# Shaping a minibinder against a Kingella kingae MmcQ family protein

The target is an MmcQ family protein from Kingella kingae.

Target sequence: MAGTTHRPTIWCIARIFVDKIPTYAVYRHSSNRKWFAIVMQIAGTQIGLDDVDNLAVVNVKLLPEWITQLSGQHGFAPAYHMNKKHWLSVRLDNTLPSSQIVDLLKTGFEQTR

Starting binder sequence: MPKSLAQRSVEHISRELKKAIENNPSKAAKIELFEDVEDAVEVLRVFAPPSDKGLLEELVKVKEEAKKLAQ

Predicted structure:
Amino acid sequence: MAGTTHRPTIWCIARIFVDKIPTYAVYRHSSNRKWFAIVMQIAGTQIGLDDVDNLAVVNVKLLPEWITQLSGQHGFAPAYHMNKKHWLSVRLDNTLPSSQIVDLLKTGFEQTR
Amino acid sequence: MPKSLAQRSVEHISRELKKAIENNPSKAAKIELFEDVEDAVEVLRVFAPPSDKGLLEELVKVKEEAKKLAQ
Repeated sequence: MAGTTHRPTIWCIARIFVDKIPTYAVYRHSSNRKWFAIVMQIAGTQIGLDDVDNLAVVNVKLLPEWITQLSGQHGFAPAYHMNKKHWLSVRLDNTLPSSQIVDLLKTGFEQTR
Repeated sequence: MPKSLAQRSVEHISRELKKAIENNPSKAAKIELFEDVEDAVEVLRVFAPPSDKGLLEELVKVKEEAKKLAQ
């Protein structure tokens, strides 16, 4: 569990918007240890951005209807190196308000337990 | 500092696989375990440092066992 603490996971991930976005961190449900979010630094070309050398993204576990609804919207990309059935990449480069990203993380956390 | 993500993934997933073999959970739960392992392998292929290459190979073997269990 690189770059994470032993605090309850939903509170830990919300801190990335206050403290510092980690280079790489996995966030798990405390009850069953399943992953619900993975923060990583990627090359912009990995999600079709020509002029961005590096950006932070979070892969968020979501129900398929959320993924369908959000796909193609600005700030989202097909899941980076995870199955696209359950995951969606969200940019952490201020393309989206942090409050919107936190709300989405809470939704995914609650719905994919 | 604490164990790497690769070390923790191998330990956690191997424990879950052992539990699944012992408890014979639903097919849906077995598929879920396989999908979790598959995701861990793919993330680690990108992000694991070279020093964790052996742990990644071990996790790939656990993935194959989880795949067989889910069939």

Every structure here is a model, and every statement about binding is a prediction drawn from a modelled interface rather than a measurement.

## Helix 1 and the loop before it

The first variant, p.Lys3Tyr + p.His12Glu, alters the binder's opening loop and helix 1, and computed binding goes down. Neither this variant nor the start settles into a reliable position on the target, so no contacts can explain the difference. The start remains the running best.

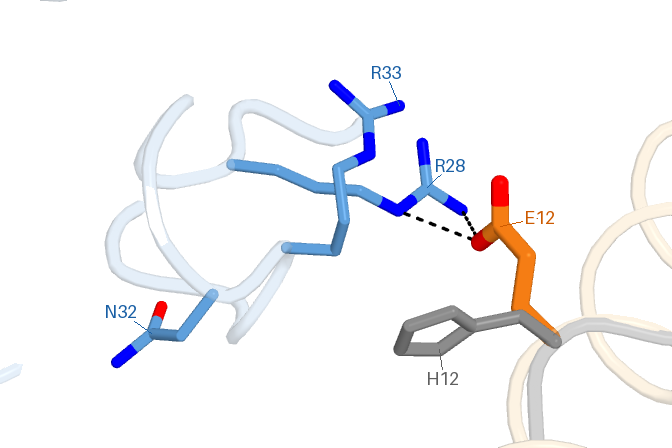
Close-up of p.His12Glu with target Arg28, Asn32 and Arg33, showing the old side chain in gray, the new one in orange and target residues in blue. In every panel, a dashed line is a polar contact in that particular model; the discussion ignores those that don't recur across predictions.

With p.Arg8Glu, also in helix 1, computed binding goes up. The binder now takes a defined position, with its Glu8 forming a salt bridge to target Arg28. The original arginine would bring a positive charge close to another, so relief of that repulsion is a likely reason for the gain. This variant becomes the running best.

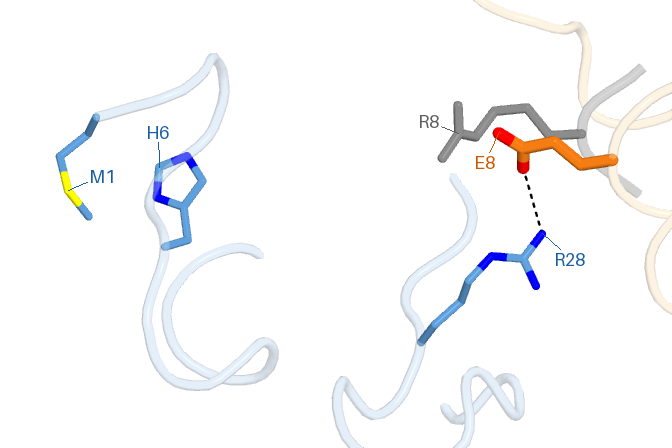
The p.Arg8Glu replacement with target Met1, His6 and Arg28.

## Where the helices meet the target's strands and loops

The pair p.Ile13Tyr + p.Val43Ile changes helices 1 and 2 and sends computed binding up. Binder Val43 lies against target Trp35 and Met82, and the larger isoleucine keeps both while reaching target Ile38, plausibly filling this hydrophobic patch better. Binder Tyr13 only grazes target Arg33, where Ile13 has no lasting contact.

The binder also shifts. Its His12 engages target Arg33 and its Glu35 meets target His86, while its Leu5 leaves target Tyr24 and Val26 and its Asp39 loses a hydrogen bond to the backbone of target Asn83. Neither replacement can take sole credit, and both carry forward.

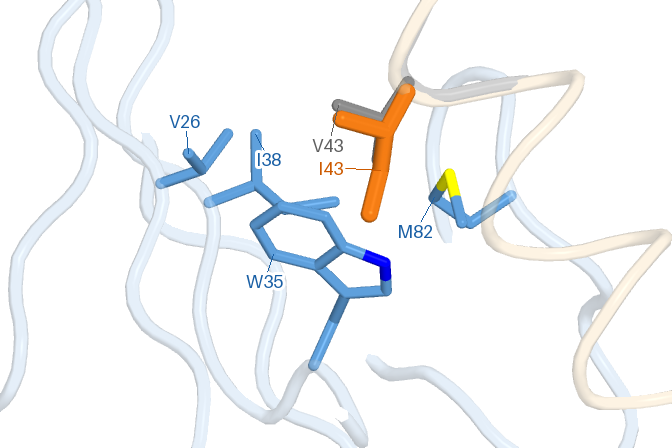
The p.Val43Ile replacement with target Val26, Trp35, Ile38 and Met82, the earlier binder overlaid on the new pose.

For p.Asp39Glu + p.Phe47Leu, both in helix 2, computed binding goes down sharply. In the running best, Asp39 forms a salt bridge with target Lys61, rests against Met82 and Trp87, and hydrogen-bonds to that tryptophan. Binder Phe47 covers a patch that includes target Tyr24, Val26 and Ile38. The variant has no dependable placement and is set aside. A longer acid may misalign the polar contacts, or leucine may cover too little of the patch.

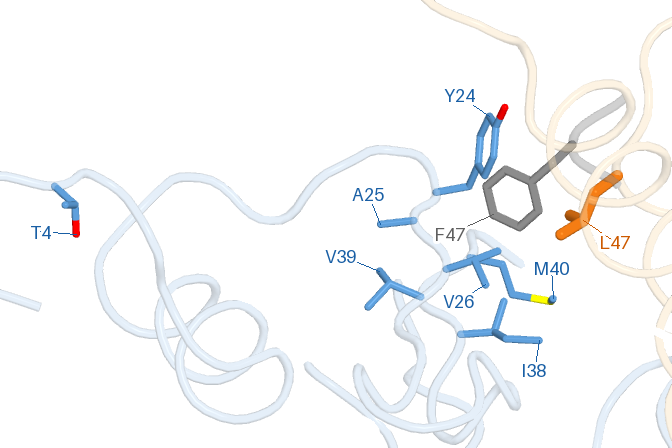
The p.Phe47Leu replacement among target residues including Tyr24, Val26, Ile38 and Met40.

Next comes p.Glu8Trp + p.Glu42Asn, and computed binding goes up. Binder Glu8, by now paired with target Arg28 and Arg33, gives way to a ring that lies against Arg28, a common arrangement for tryptophan and arginine. In helix 2, Glu42 touches target Met82 and has a backbone hydrogen bond with target His81, whereas Asn42 simply rests on His81.

The binder moves again, returning its Leu5 to target Tyr24 and Val26 and pairing its Glu35 with target Lys85. Among the losses are hydrogen bonds from binder His12 to target Arg33 and from binder Glu38 to target Asn83. The gain cannot be traced to one change, and both replacements join the running best.

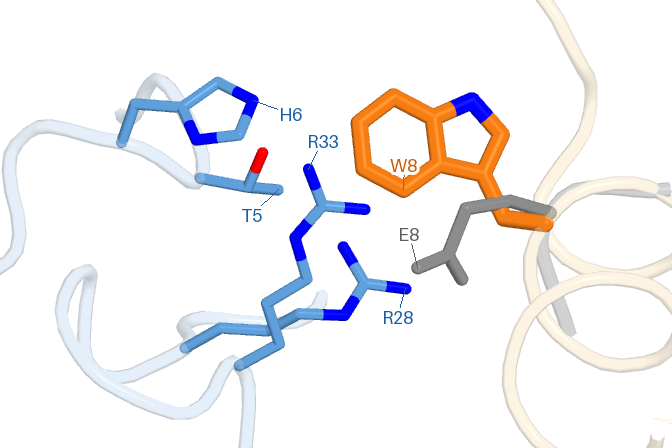
The p.Glu8Trp replacement with target Thr5, His6, Arg28 and Arg33, the earlier binder overlaid on the new pose.

On its own, p.Asp39Gln takes computed binding far down. Binder Asp39 now sits against target Met82 and hydrogen-bonds to target Trp87 and the backbone of Asn83. With glutamine, the model finds no convincing arrangement. The site probably suits a short, charged hydrogen-bond acceptor, and glutamine is both longer and neutral. Asp39 stays.

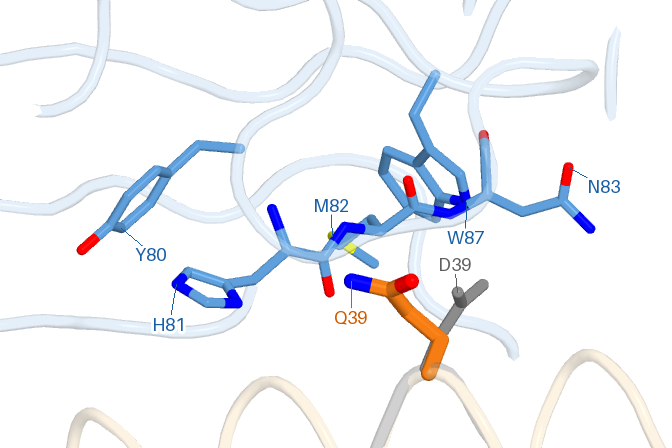
The p.Asp39Gln variant overlaid on the earlier pose, with target Tyr80, His81, Met82, Asn83 and Trp87.

## Helix 1 along target Tyr24 to Trp35

After p.His12Phe, computed binding is essentially unchanged. Either ring lies against target Arg33, which suggests that histidine's polar atoms add little here. A salt bridge between binder Asp36 and target Lys34 disappears with no evident net cost. The running best keeps His12.

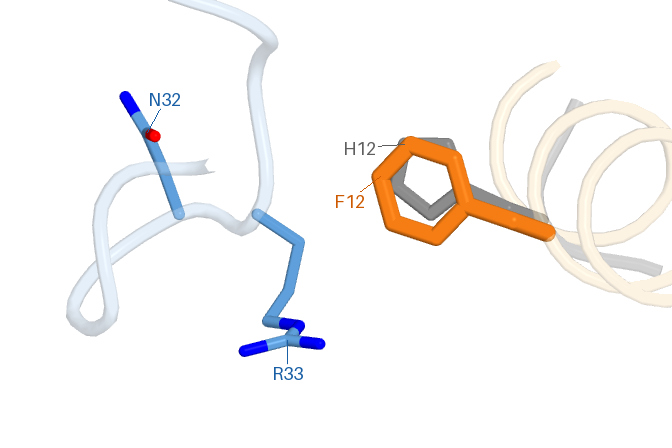
The p.His12Phe replacement with target Asn32 and Arg33.

The replacement p.Leu5Ala, early in helix 1, drives computed binding down steeply. Binder Leu5 nestles against target Tyr24, Val26 and Trp35, while alanine only brushes Tyr24 and Arg28. Helix 2 is affected too: its Ile43 trades target Ile38 for Met40, and its Asp36 and Asn42 lose target Lys34 and His81, respectively. Alanine seems too small for this hydrophobic surface, and Leu5 is retained.

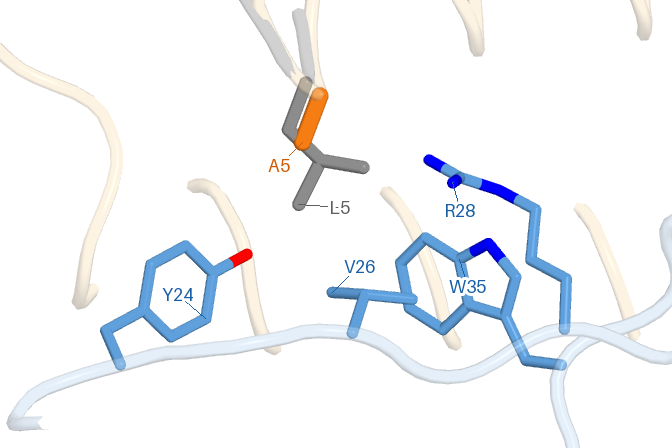
The p.Leu5Ala replacement with target Tyr24, Val26, Arg28 and Trp35.

## The contact face of helix 2

When p.Glu35Lys + p.Ile43Val is applied, computed binding goes down a long way. Binder Glu35 makes a salt bridge with target Lys85 and a hydrogen bond with target His86, so a lysine there would probably be repelled. Valine may also give up the reach to target Ile38 that binder Ile43 provides. The variant has no trustworthy pose, the two effects cannot be separated, and neither replacement is kept.

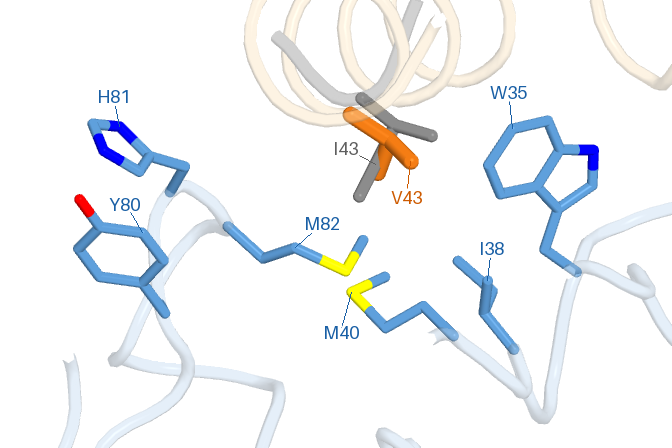
The p.Ile43Val replacement among target residues including Trp35, Ile38, Met40 and Met82.

With p.Phe47His, computed binding goes down. Binder Phe47 now lies on target Thr23, Tyr24 and Met40, and histidine loses Thr23. Binder Ile43 exchanges target Ile38 for Tyr24 and Met40, while binder Asn42 leaves target His81. The smaller, more polar ring appears less suited to this largely nonpolar patch, so Phe47 remains.

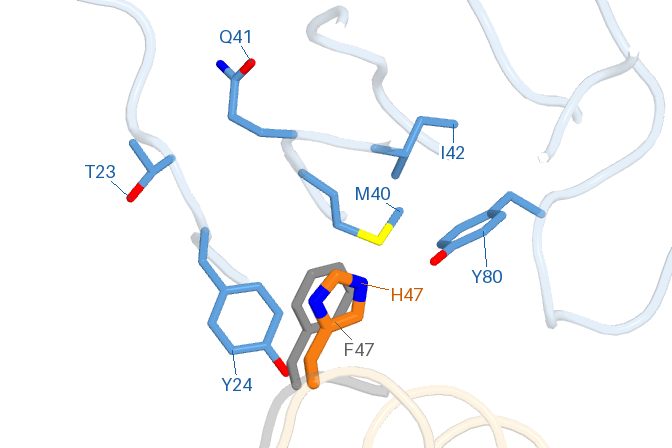
The p.Phe47His replacement among target residues including Thr23, Tyr24 and Met40.

The variant p.Asn42His brings computed binding down heavily. Binder Asn42 rests against target His81, but with histidine the binder can no longer be placed reliably. A rigid ring may be too bulky beside this target loop. The running best is unchanged.

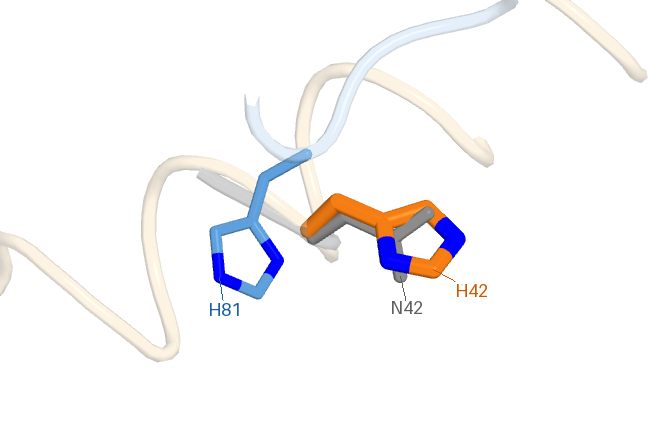
The p.Asn42His variant overlaid on the earlier pose, with target His81.

At the same position, p.Asn42Gln also sends computed binding far down. Glutamine keeps the amide and adds one methylene, yet no clear pose survives, which hints that the fit against target His81 is sensitive to length. The similarly long Glu42 is accommodated in earlier designs, however, so any such limit may apply only to the present arrangement. Asn42 stays.

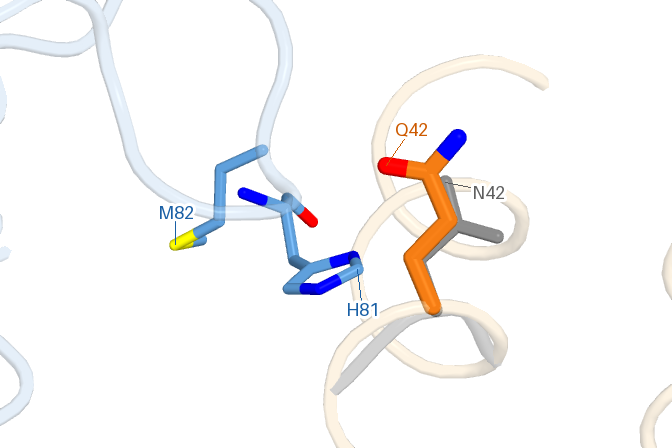
The p.Asn42Gln variant overlaid on the earlier pose, with target His81 and Met82.

Under p.Glu32Lys + p.Glu35Asp, computed binding goes down sharply. In the running best, Glu32 pairs with target Lys34, and Glu35 reaches target Lys85 and His86. The variant has no settled position and is dropped. Charge reversal at binder position 32 could repel the target, and the shorter acid at 35 could fall short of its partners, but either might dominate.

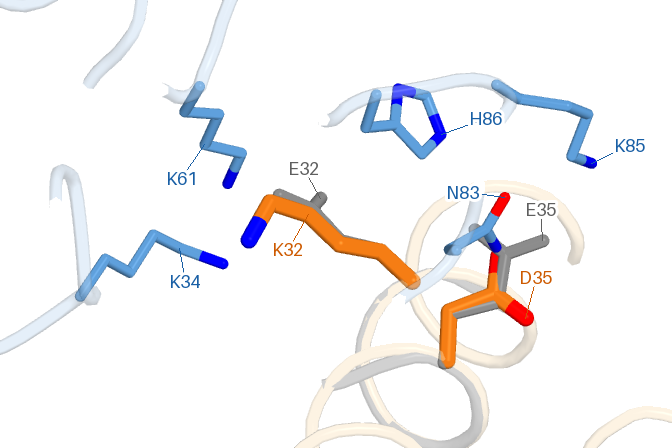
The p.Glu32Lys + p.Glu35Asp variant overlaid on the earlier pose, with target Lys34, Lys61, Asn83, Lys85 and His86.

## Around target Val26, Arg28 and Trp87

Back in helix 1, p.Leu5Tyr moves computed binding down. Tyrosine keeps leucine's contacts with target Tyr24 and Val26 and adds a hydrogen bond to the Val26 backbone, but it loses target Trp35. Binder Ile43 swaps target Ile38 for Tyr24, and binder Asn42 and Phe47 lose target His81 and Thr23, respectively. The new hydrogen bond apparently does not repay the disturbed packing, and Leu5 is kept.

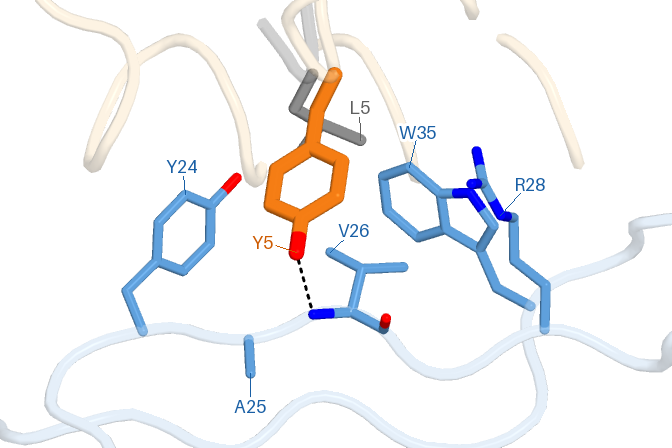
The p.Leu5Tyr replacement with target Tyr24, Ala25, Val26, Arg28 and Trp35.

With p.Trp8Gln, computed binding goes up. Where binder Trp8 leans on target Arg28, glutamine hydrogen-bonds to it, with no other change in contacts. An amide oxygen is a good acceptor for arginine, and this may suit the site better than a bulky ring. Gln8 enters the running best.

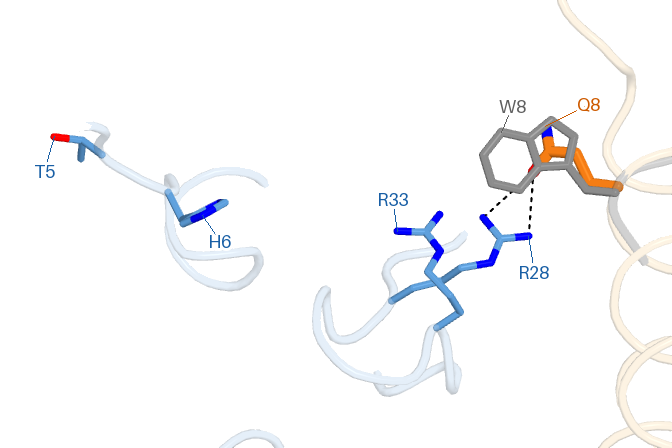
The p.Trp8Gln replacement with target Thr5, His6, Arg28 and Arg33.

In helix 2, p.Asp39Ile pulls computed binding down steeply. Isoleucine's side chain cannot accept the hydrogen bonds that binder Asp39 takes from target Trp87 and the Asn83 backbone, which probably explains why the variant finds no secure placement. Asp39 is retained.

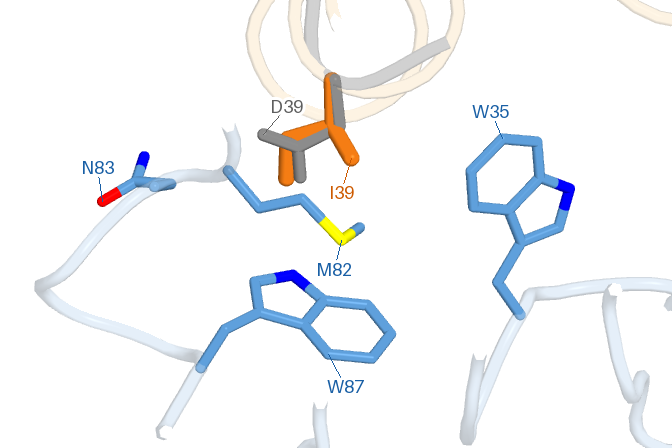
The p.Asp39Ile variant overlaid on the earlier pose, with target Trp35, Met82, Asn83 and Trp87.

## The whole interface

The best design overall is p.Arg8Gln + p.Ile13Tyr + p.Glu42Asn + p.Val43Ile relative to the start. Its computed binding is far higher, and its interface is modelled with confidence.

Final binder sequence: MPKSLAQQSVEHYSRELKKAIENNPSKAAKIELFEDVEDAVNILRVFAPPSDKGLLEELVKVKEEAKKLAQ

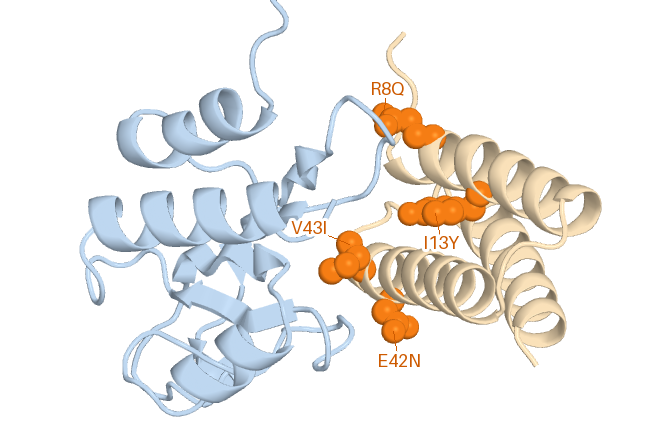
The final complex, with the target in pale blue, the binder in pale orange and side chains that differ from the start as orange spheres.

The predictions favor well-fitted hydrophobic side chains at binder positions 5, 43 and 47: leucine against target Tyr24, Val26 and Trp35, isoleucine against target Trp35, Ile38 and Met82, and phenylalanine against target Thr23, Tyr24 and Met40. Binder Ala40 and Val46, never varied, extend this surface to target Trp35 and His81.

Around that core, they favor aspartate at binder position 39 for target Asn83 and Trp87, and glutamine at 8 for target Arg28. Acids at binder positions 32, 35 and 36 meet target Lys34 and Lys85, and either histidine or phenylalanine serves at 12. Asparagine is preferred at 42, although it is not among the final model's steady contacts. The evidence for binder Tyr13, Glu32, Glu35 and Ile43 comes only from paired replacements and is less certain.

The predictions argue against positive charges at binder positions 8, 32 and 35, a longer or nonpolar residue at 39, and histidine or glutamine at 42. They also disfavor shrinking Leu5 to alanine, enlarging it to tyrosine, or giving position 47 a smaller, more polar ring.